# Fitting a nanobody to a bacterial UPF0235 protein

How does a binder grip a surface that is partly oily and partly polar? The site on the bacterial UPF0235 protein A2511_10715 mixes phenylalanines and small alanines with charged side chains and loop backbone. Covering the oily parts can pay, but any polar group taken away from water needs a new partner.

The target sequence: MDCLHLEKDGSITILIYVQPRSSKTAIQGFHAGALKLCTTAPPVDGKANTAITQFIAKFFGIPKSGVTLKKGDQSRHKSFSLKGLTLDQAQAALAEI

The starting nanobody: QVQLQESGGGLVQAGGSLRLSCAASGSISSFSLVGWYRQAPGKQREFVAISLAFGTSYAGSVKGRFTISRDNAKNTVYLQMNSLEPEDTAVYYCNVLNSGGNYWGQGTQVTVSA

Modelled complex:
Amino acid sequence: MDCLHLEKDGSITILIYVQPRSSKTAIQGFHAGALKLCTTAPPVDGKANTAITQFIAKFFGIPKSGVTLKKGDQSRHKSFSLKGLTLDQAQAALAEI
Amino acid sequence: QVQLQESGGGLVQAGGSLRLSCAASGSISSFSLVGWYRQAPGKQREFVAISLAFGTSYAGSVKGRFTISRDNAKNTVYLQMNSLEPEDTAVYYCNVLNSGGNYWGQGTQVTVSA
């Protein structure tokens, strides 16, 4: 799974490509090896990062505190750290996207 | 704080069916991912089936034979296993992910004889 990377500390990095100006936050497939998410806010807005964090936590069923923005604070190309699940669980959650 | 208890495993001949149950001590009606995983001796744990808000997903080796479901009133997750093969022999684990954590049952043995 190109959008998921297991780190040495056991956390998982997920690569996100943000498509702004949508009516809701939702998965829209993949973009160049990243998980494509629509958002309502521009990718440079802290509200977009908060919405994506909440969506990821809900989607994977993990605590919001287990989802942390790593890179791309003001970019369409973002990465997040996931804690509280294993790589095989994250891959299974995305298997039918 | 969710506690999970699997049941329904056992010995069955190839071609047979079993239904696994996973009783939860807490509500499963919330946005938890619920799933079944299995581990055969000497192998890594593998995904079998998951149910999440956006749909269900199955491992390719069980697609069309296994069905995950849940009964929110009974706080129970099920795995219906049809057309069982010897390669399905494993310990089957129930899993729930929710905002409180990542919870696993103790496992139930399924043995499929030729």

Numbering runs sequentially along each chain, without an antibody scheme, and residues belong to the nanobody unless marked as the target's. All structures and binding effects here are computed, and only experiments could confirm them. Each mutant is built on the current lead, the best design so far, and compared with it.

## N95K and G101N

In CDR3, N95 hydrogen-bonds to target Q89, while G101 has no lasting contact. What happens with lysine and asparagine in their places?

Computed binding goes down sharply, and the mutant cannot be placed reliably. Lysine may be too long to keep the bond, though either replacement could be responsible.

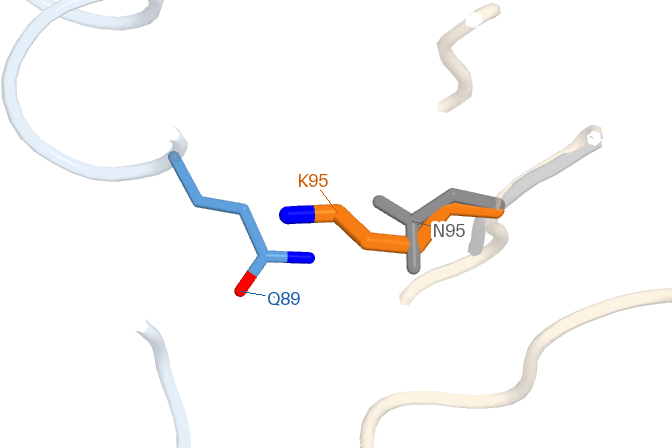
N95K near target Q89, with the mutant laid onto the earlier pose, the old side chain gray, the new one orange and the target blue. These views use one predicted model apiece and draw its polar contacts as dashes; the description keeps to bonds found in a majority of the models.

## S57F

S57, in CDR2, rests against target E96. Would phenylalanine suit this spot?

Computed binding goes far down, leaving no trustworthy binding arrangement. There is probably too little room for a ring.

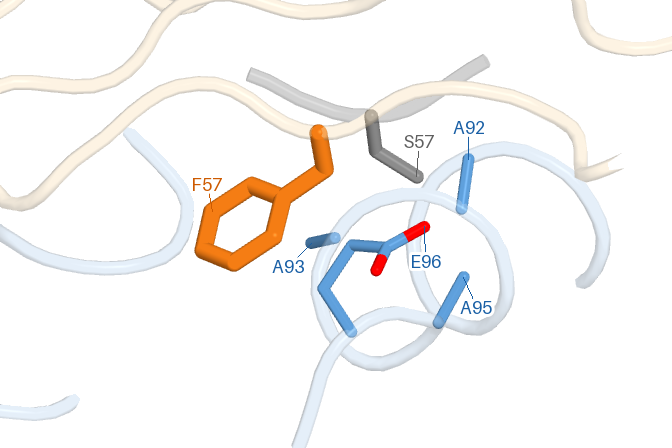
S57F beside target A92, A93, A95 and E96.

## L33Q and G55R

L33, in CDR1, only grazes target F60, and G55, in CDR2, holds nothing steadily. What do two long polar side chains do here?

Computed binding goes up, and this mutant becomes the current lead. Q33 hydrogen-bonds to the backbone of target F60. R55 lies against target F59 and bonds to the backbone of target A93 and A95, while S57 gains a bond to that same A95. Satisfying exposed backbone plausibly helps, though the replacements' shares cannot be separated.

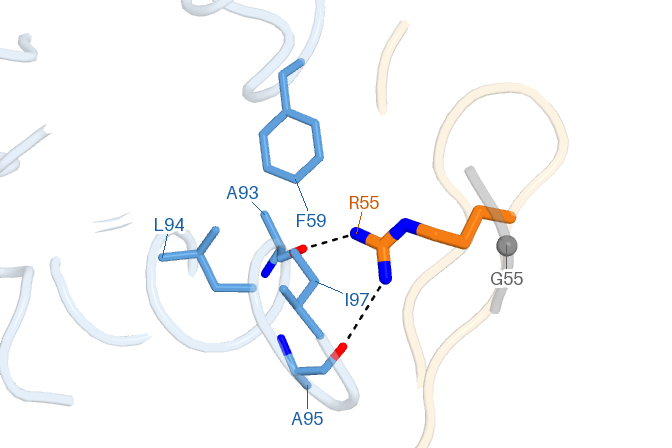
G55R among target F59, A93, A95 and I97.

## S57G

S57 now touches target A95 and bonds to its backbone. Does removing the side chain matter?

Computed binding holds about level, so serine stays. Glycine only brushes target A95 and E96, and R55 leaves target F59. The serine hydroxyl seems dispensable.

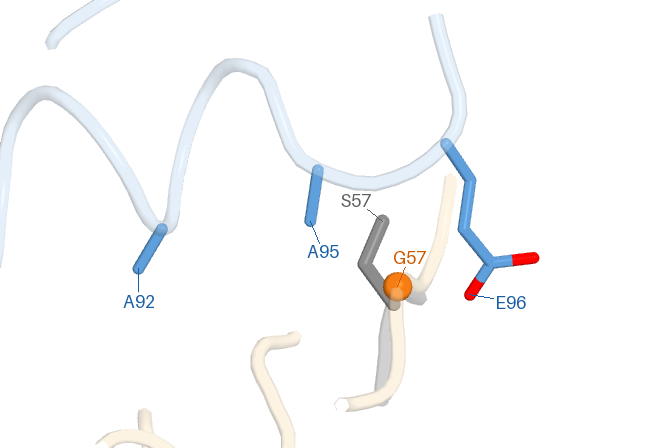
S57G near target A92, A95 and E96.

## L52F and N95Q

L52, in CDR2, sits against target A93, and N95 bonds to target Q89. Can both grow while keeping their chemical character?

The pair sends computed binding down steeply, and no dependable complex emerges. Crowding at either position could explain it.

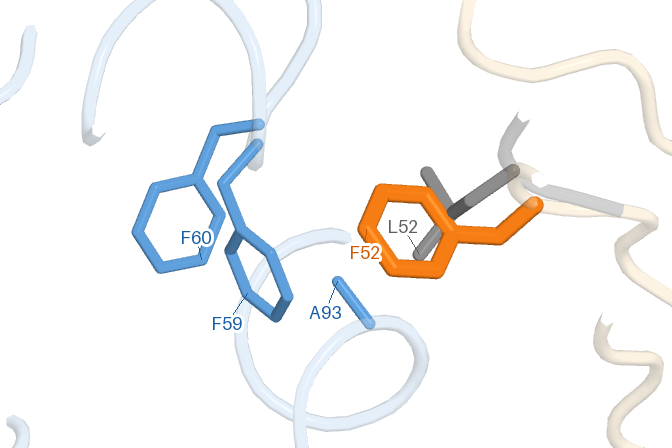
L52F near target F59, F60 and A93.

## Q33L and L97A

Q33 bonds to the backbone of target F60, while L97, in CDR3, skims target F60, G61, G84 and Q89. How do leucine at 33 and alanine at 97 fare?

Computed binding goes down a long way, and the placement becomes uncertain. The starting design docked with L33, which casts some suspicion on shortening L97, but this pair cannot settle it.

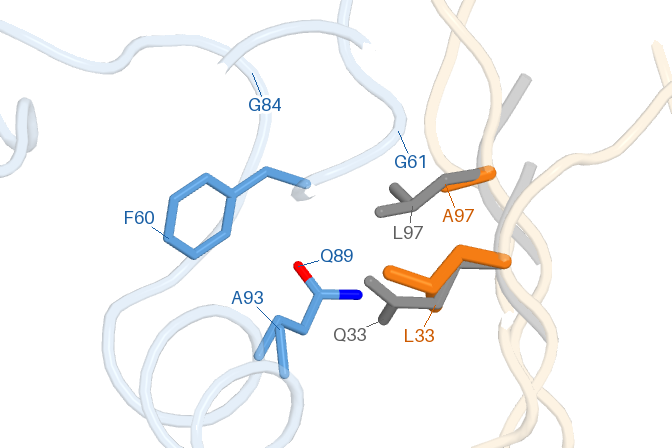
L97A and Q33L laid onto the earlier pose, near target F60, G61, G84 and Q89.

## L52T and S57A

L52 touches target A93, and S57 bonds to the backbone of target A95. What follows from a smaller residue at 52 and no hydroxyl at 57?

Up goes computed binding, and the current lead takes both replacements. T52 has no persistent contact, while A57 nestles against target A95 and E96. A methyl group may suit this tight spot, although the gain could equally come from position 52.

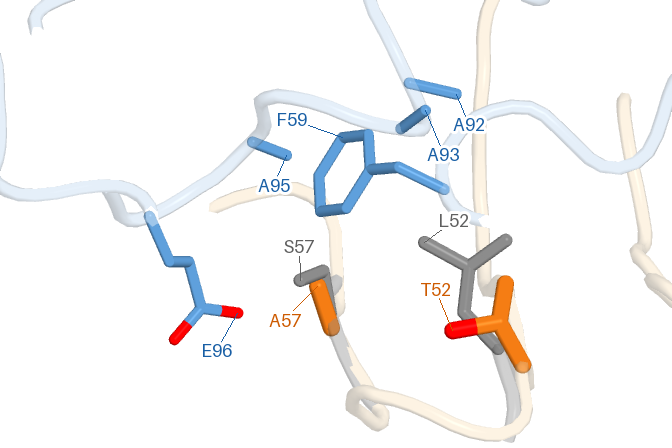
S57A and L52T near target F59, A93, A95 and E96.

## I50T and N102T

I50, in CDR2, covers target A92 and A93, and N102, in CDR3, hydrogen-bonds to target Q89. Can threonine do both jobs?

Computed binding goes down heavily, with no convincing fit. Threonine is less oily than isoleucine and shorter than asparagine, so either contact might suffer.

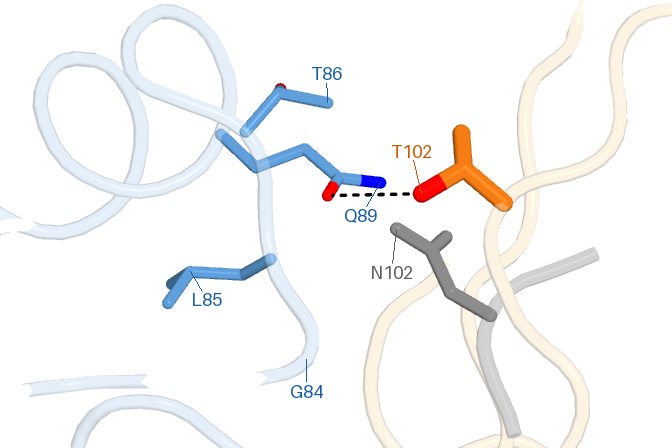
N102T near target G84, L85, T86 and Q89.

## R55Y and A57D

R55 lies on target F59 and bonds to the backbone of target A93 and A95, and A57 meets target A95 and E96. How are tyrosine and aspartate received?

There is a large drop in computed binding, and the docking is unreliable. Aspartate may be repelled by target E96, or tyrosine may fail to reproduce arginine's bonds.

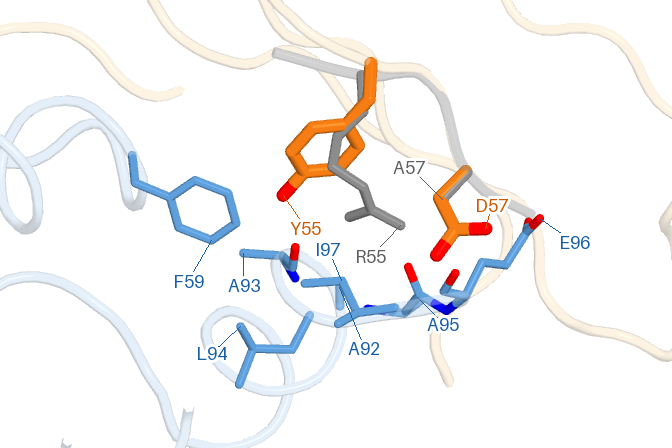
R55Y and A57D laid onto the earlier pose, near target F59, A93, A95 and E96.

## L97G

L97 makes only glancing contacts with target F60, G61, I62, G84 and Q89. Is its side chain needed?

Computed binding goes down sharply without it. Glycine just brushes target G61, and R55 loses target F59, although S32 and R45 gain bonds to target K58 and T86. Leucine may fill space or brace CDR3 more than its light contacts suggest.

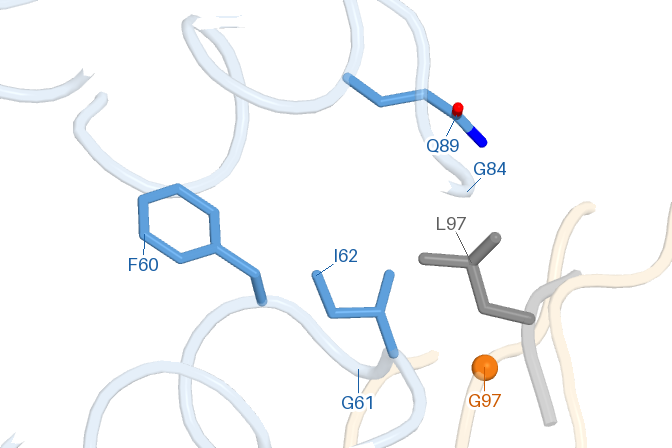
L97G near target F60, G61, I62, G84 and Q89.

## L97Y

What if the same lightly touching leucine becomes tyrosine?

Here too, computed binding goes far down. Y97 bonds to the backbone of target F60 and presses on target L85 and Q89. But Q33 loses its own bond to that backbone, and framework Y37 leaves target D88 and Q89. The ring seems to win contacts at its neighbors' expense.

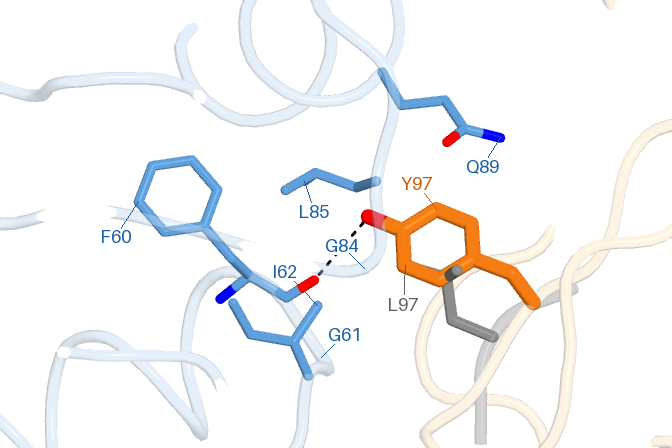
L97Y among target F60, G61, L85 and Q89.

## R55W

R55 combines contact with target F59 and bonds to the backbone of target A93 and A95. Can tryptophan stand in?

Computed binding goes down markedly. W55 touches target F59 and A93 and bonds to the F59 backbone, but arginine's bonds are gone. The nanobody shifts, breaking the salt bridge from framework R45 to target D88. A rigid ring probably cannot reach in as a flexible chain does.

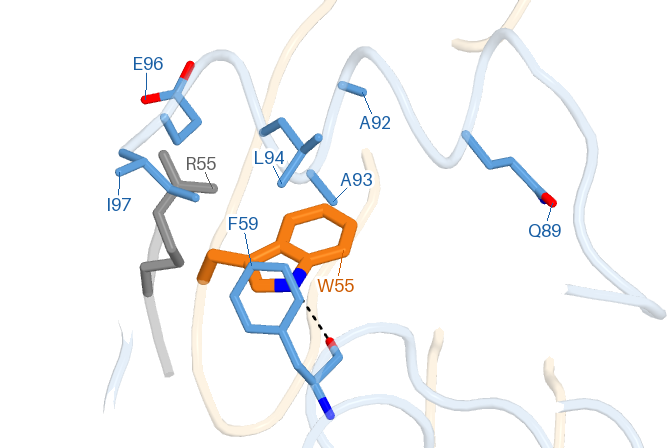
R55W near target F59, A93, E96 and I97.

## N102Y

N102 hydrogen-bonds to target Q89. Would tyrosine, which can also form such bonds, serve?

This replacement alone takes computed binding far down and leaves the complex poorly defined. The position probably needs a compact amide with the right reach.

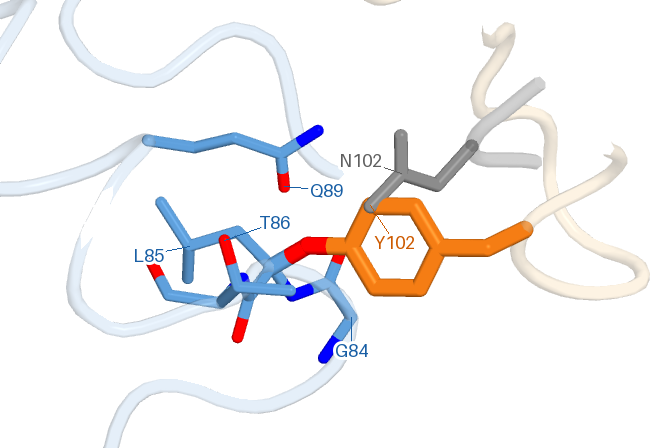
N102Y near target G84, L85, T86 and Q89.

## Q33Y

Q33 bonds to the backbone of target F60. What does tyrosine make of this position?

Computed binding is essentially unchanged, and glutamine remains. Y33 loses the bond and only skims target F60 and A93, so that bond appears not to be essential.

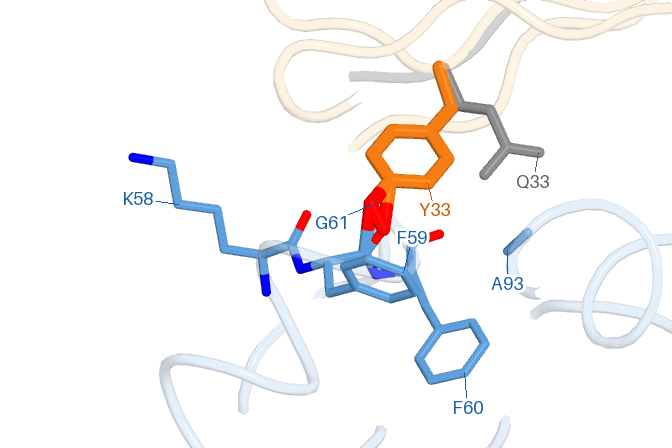
Q33Y near target F59, F60, G61 and A93.

## S99P

S99, in CDR3, is in faint contact with target P63. How does proline behave in this loop?

Computed binding goes up, and P99 joins the current lead. It sits against target I62 and P63, and L97 now settles on target I62 too. Proline likely matches this nonpolar patch and may also stiffen the loop.

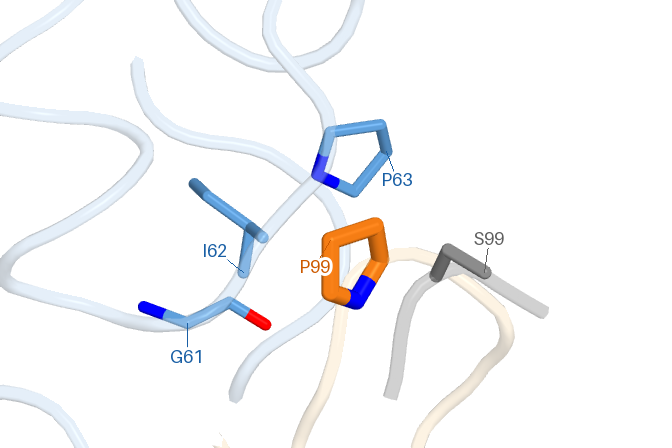
S99P beside target G61, I62 and P63.

## F31D

F31, in CDR1, makes no steady contact with the target. Can aspartate there make a difference?

With it, computed binding goes up, and the replacement is kept. D31 has no steady contact either, but Q33 gains a bond to the backbone of target F59 and lies against target F60 and G61. CDR1 may settle differently, though no direct contact explains the gain.

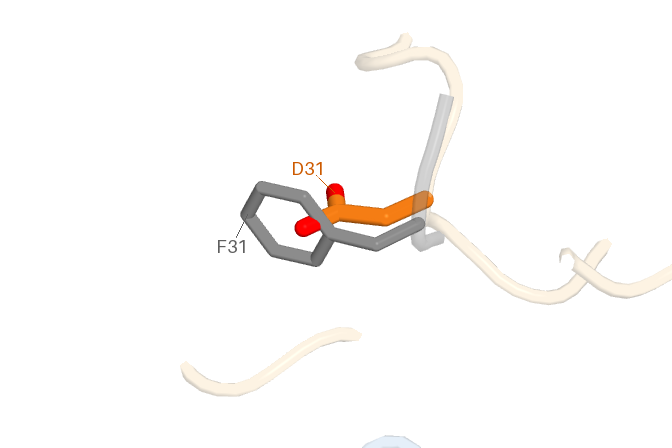
F31D, with no target residue close enough to draw.

## L97P

L97 now rests on target I62 and L85. What does proline do at this position?

Computed binding goes down substantially. P97 keeps target L85 but loses I62. Despite some new contacts elsewhere, Q33 loses its bond to target F59 and Y37 leaves target D88. As with glycine and tyrosine, departing from leucine's shape seems to disturb the wider interface.

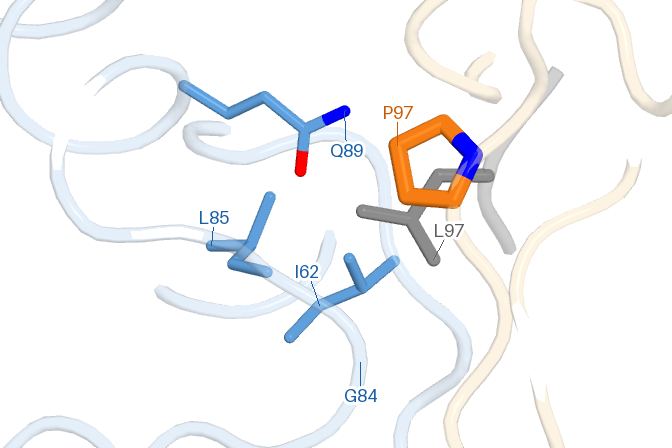
L97P near target I62, G84, L85 and Q89, with the old binder laid onto the new pose.

## I50R and N95T

I50 touches target A92, and N95 bonds to target Q89. What comes of arginine and threonine here?

The result is a steep fall in computed binding. R50 meets target A93 and forms a salt bridge with target E96, but T95 hardly reaches target Q89, and F47 and F54 lose target A95 and F55, respectively. The bridge apparently cannot repay these losses, whichever replacement causes them.

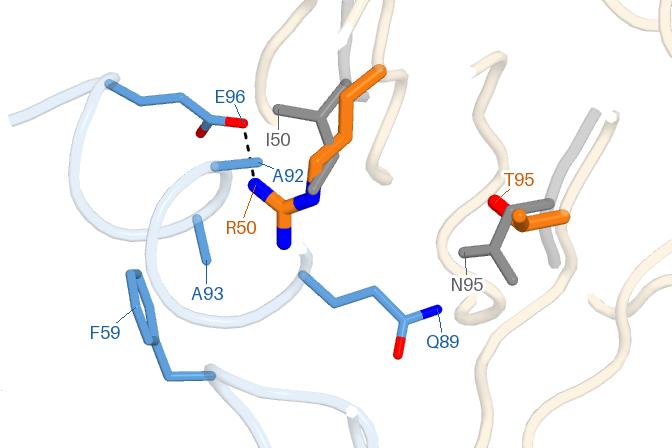
I50R and N95T near target Q89, A92, A93 and E96.

## R55K

R55 lies against target F59 and I97 and bonds to the backbone of target A93 and A95. Is lysine equivalent?

Computed binding stays much the same, and arginine is retained. K55 keeps the backbone bonds and leans on target A93 instead. A flexible chain with a positive, hydrogen-donating tip seems to be what counts.

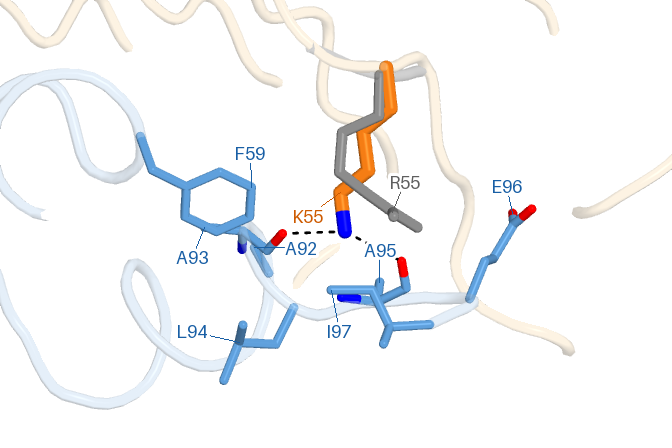
R55K near target F59, A93, A95 and I97.

## What this target wants

The best design carries F31D, L33Q, L52T, G55R, S57A and S99P. Its computed binding is far above the start's, and its interface is predicted with confidence.

Its sequence: QVQLQESGGGLVQAGGSLRLSCAASGSISSDSQVGWYRQAPGKQREFVAISTAFRTAYAGSVKGRFTISRDNAKNTVYLQMNSLEPEDTAVYYCNVLNPGGNYWGQGTQVTVSA

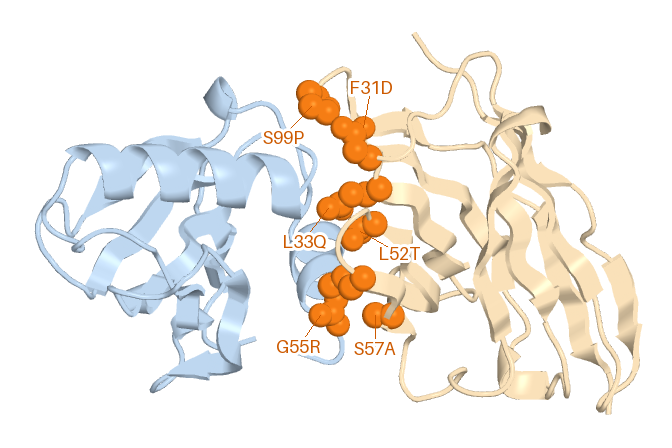
The whole final complex, with the target pale blue, the nanobody pale orange and side chains that differ from the start as orange spheres.

The predictions favor arginine or lysine at 55, bonding to the backbone of target A93 and A95, and a small uncharged residue at 57. In CDR3 they favor leucine at 97 and proline at 99 against the target's loop around I62. They also favor keeping N95 and N102 on target Q89, although N95 was only replaced in pairs. Position 33 accepts glutamine or tyrosine, and aspartate is preferred over phenylalanine at 31.

Around these, I50 and F47 cover target A92, F54 meets target F55 and F59, and Y37 and W104 flank target Q89. R45 and K63 form salt bridges with target D88 and E96. Of these supporting residues only I50 was varied, and never alone.

The predictions argue against aromatic rings at 55, 57, 97 and 102, against shortening L97, and against buying a new contact at the cost of established ones.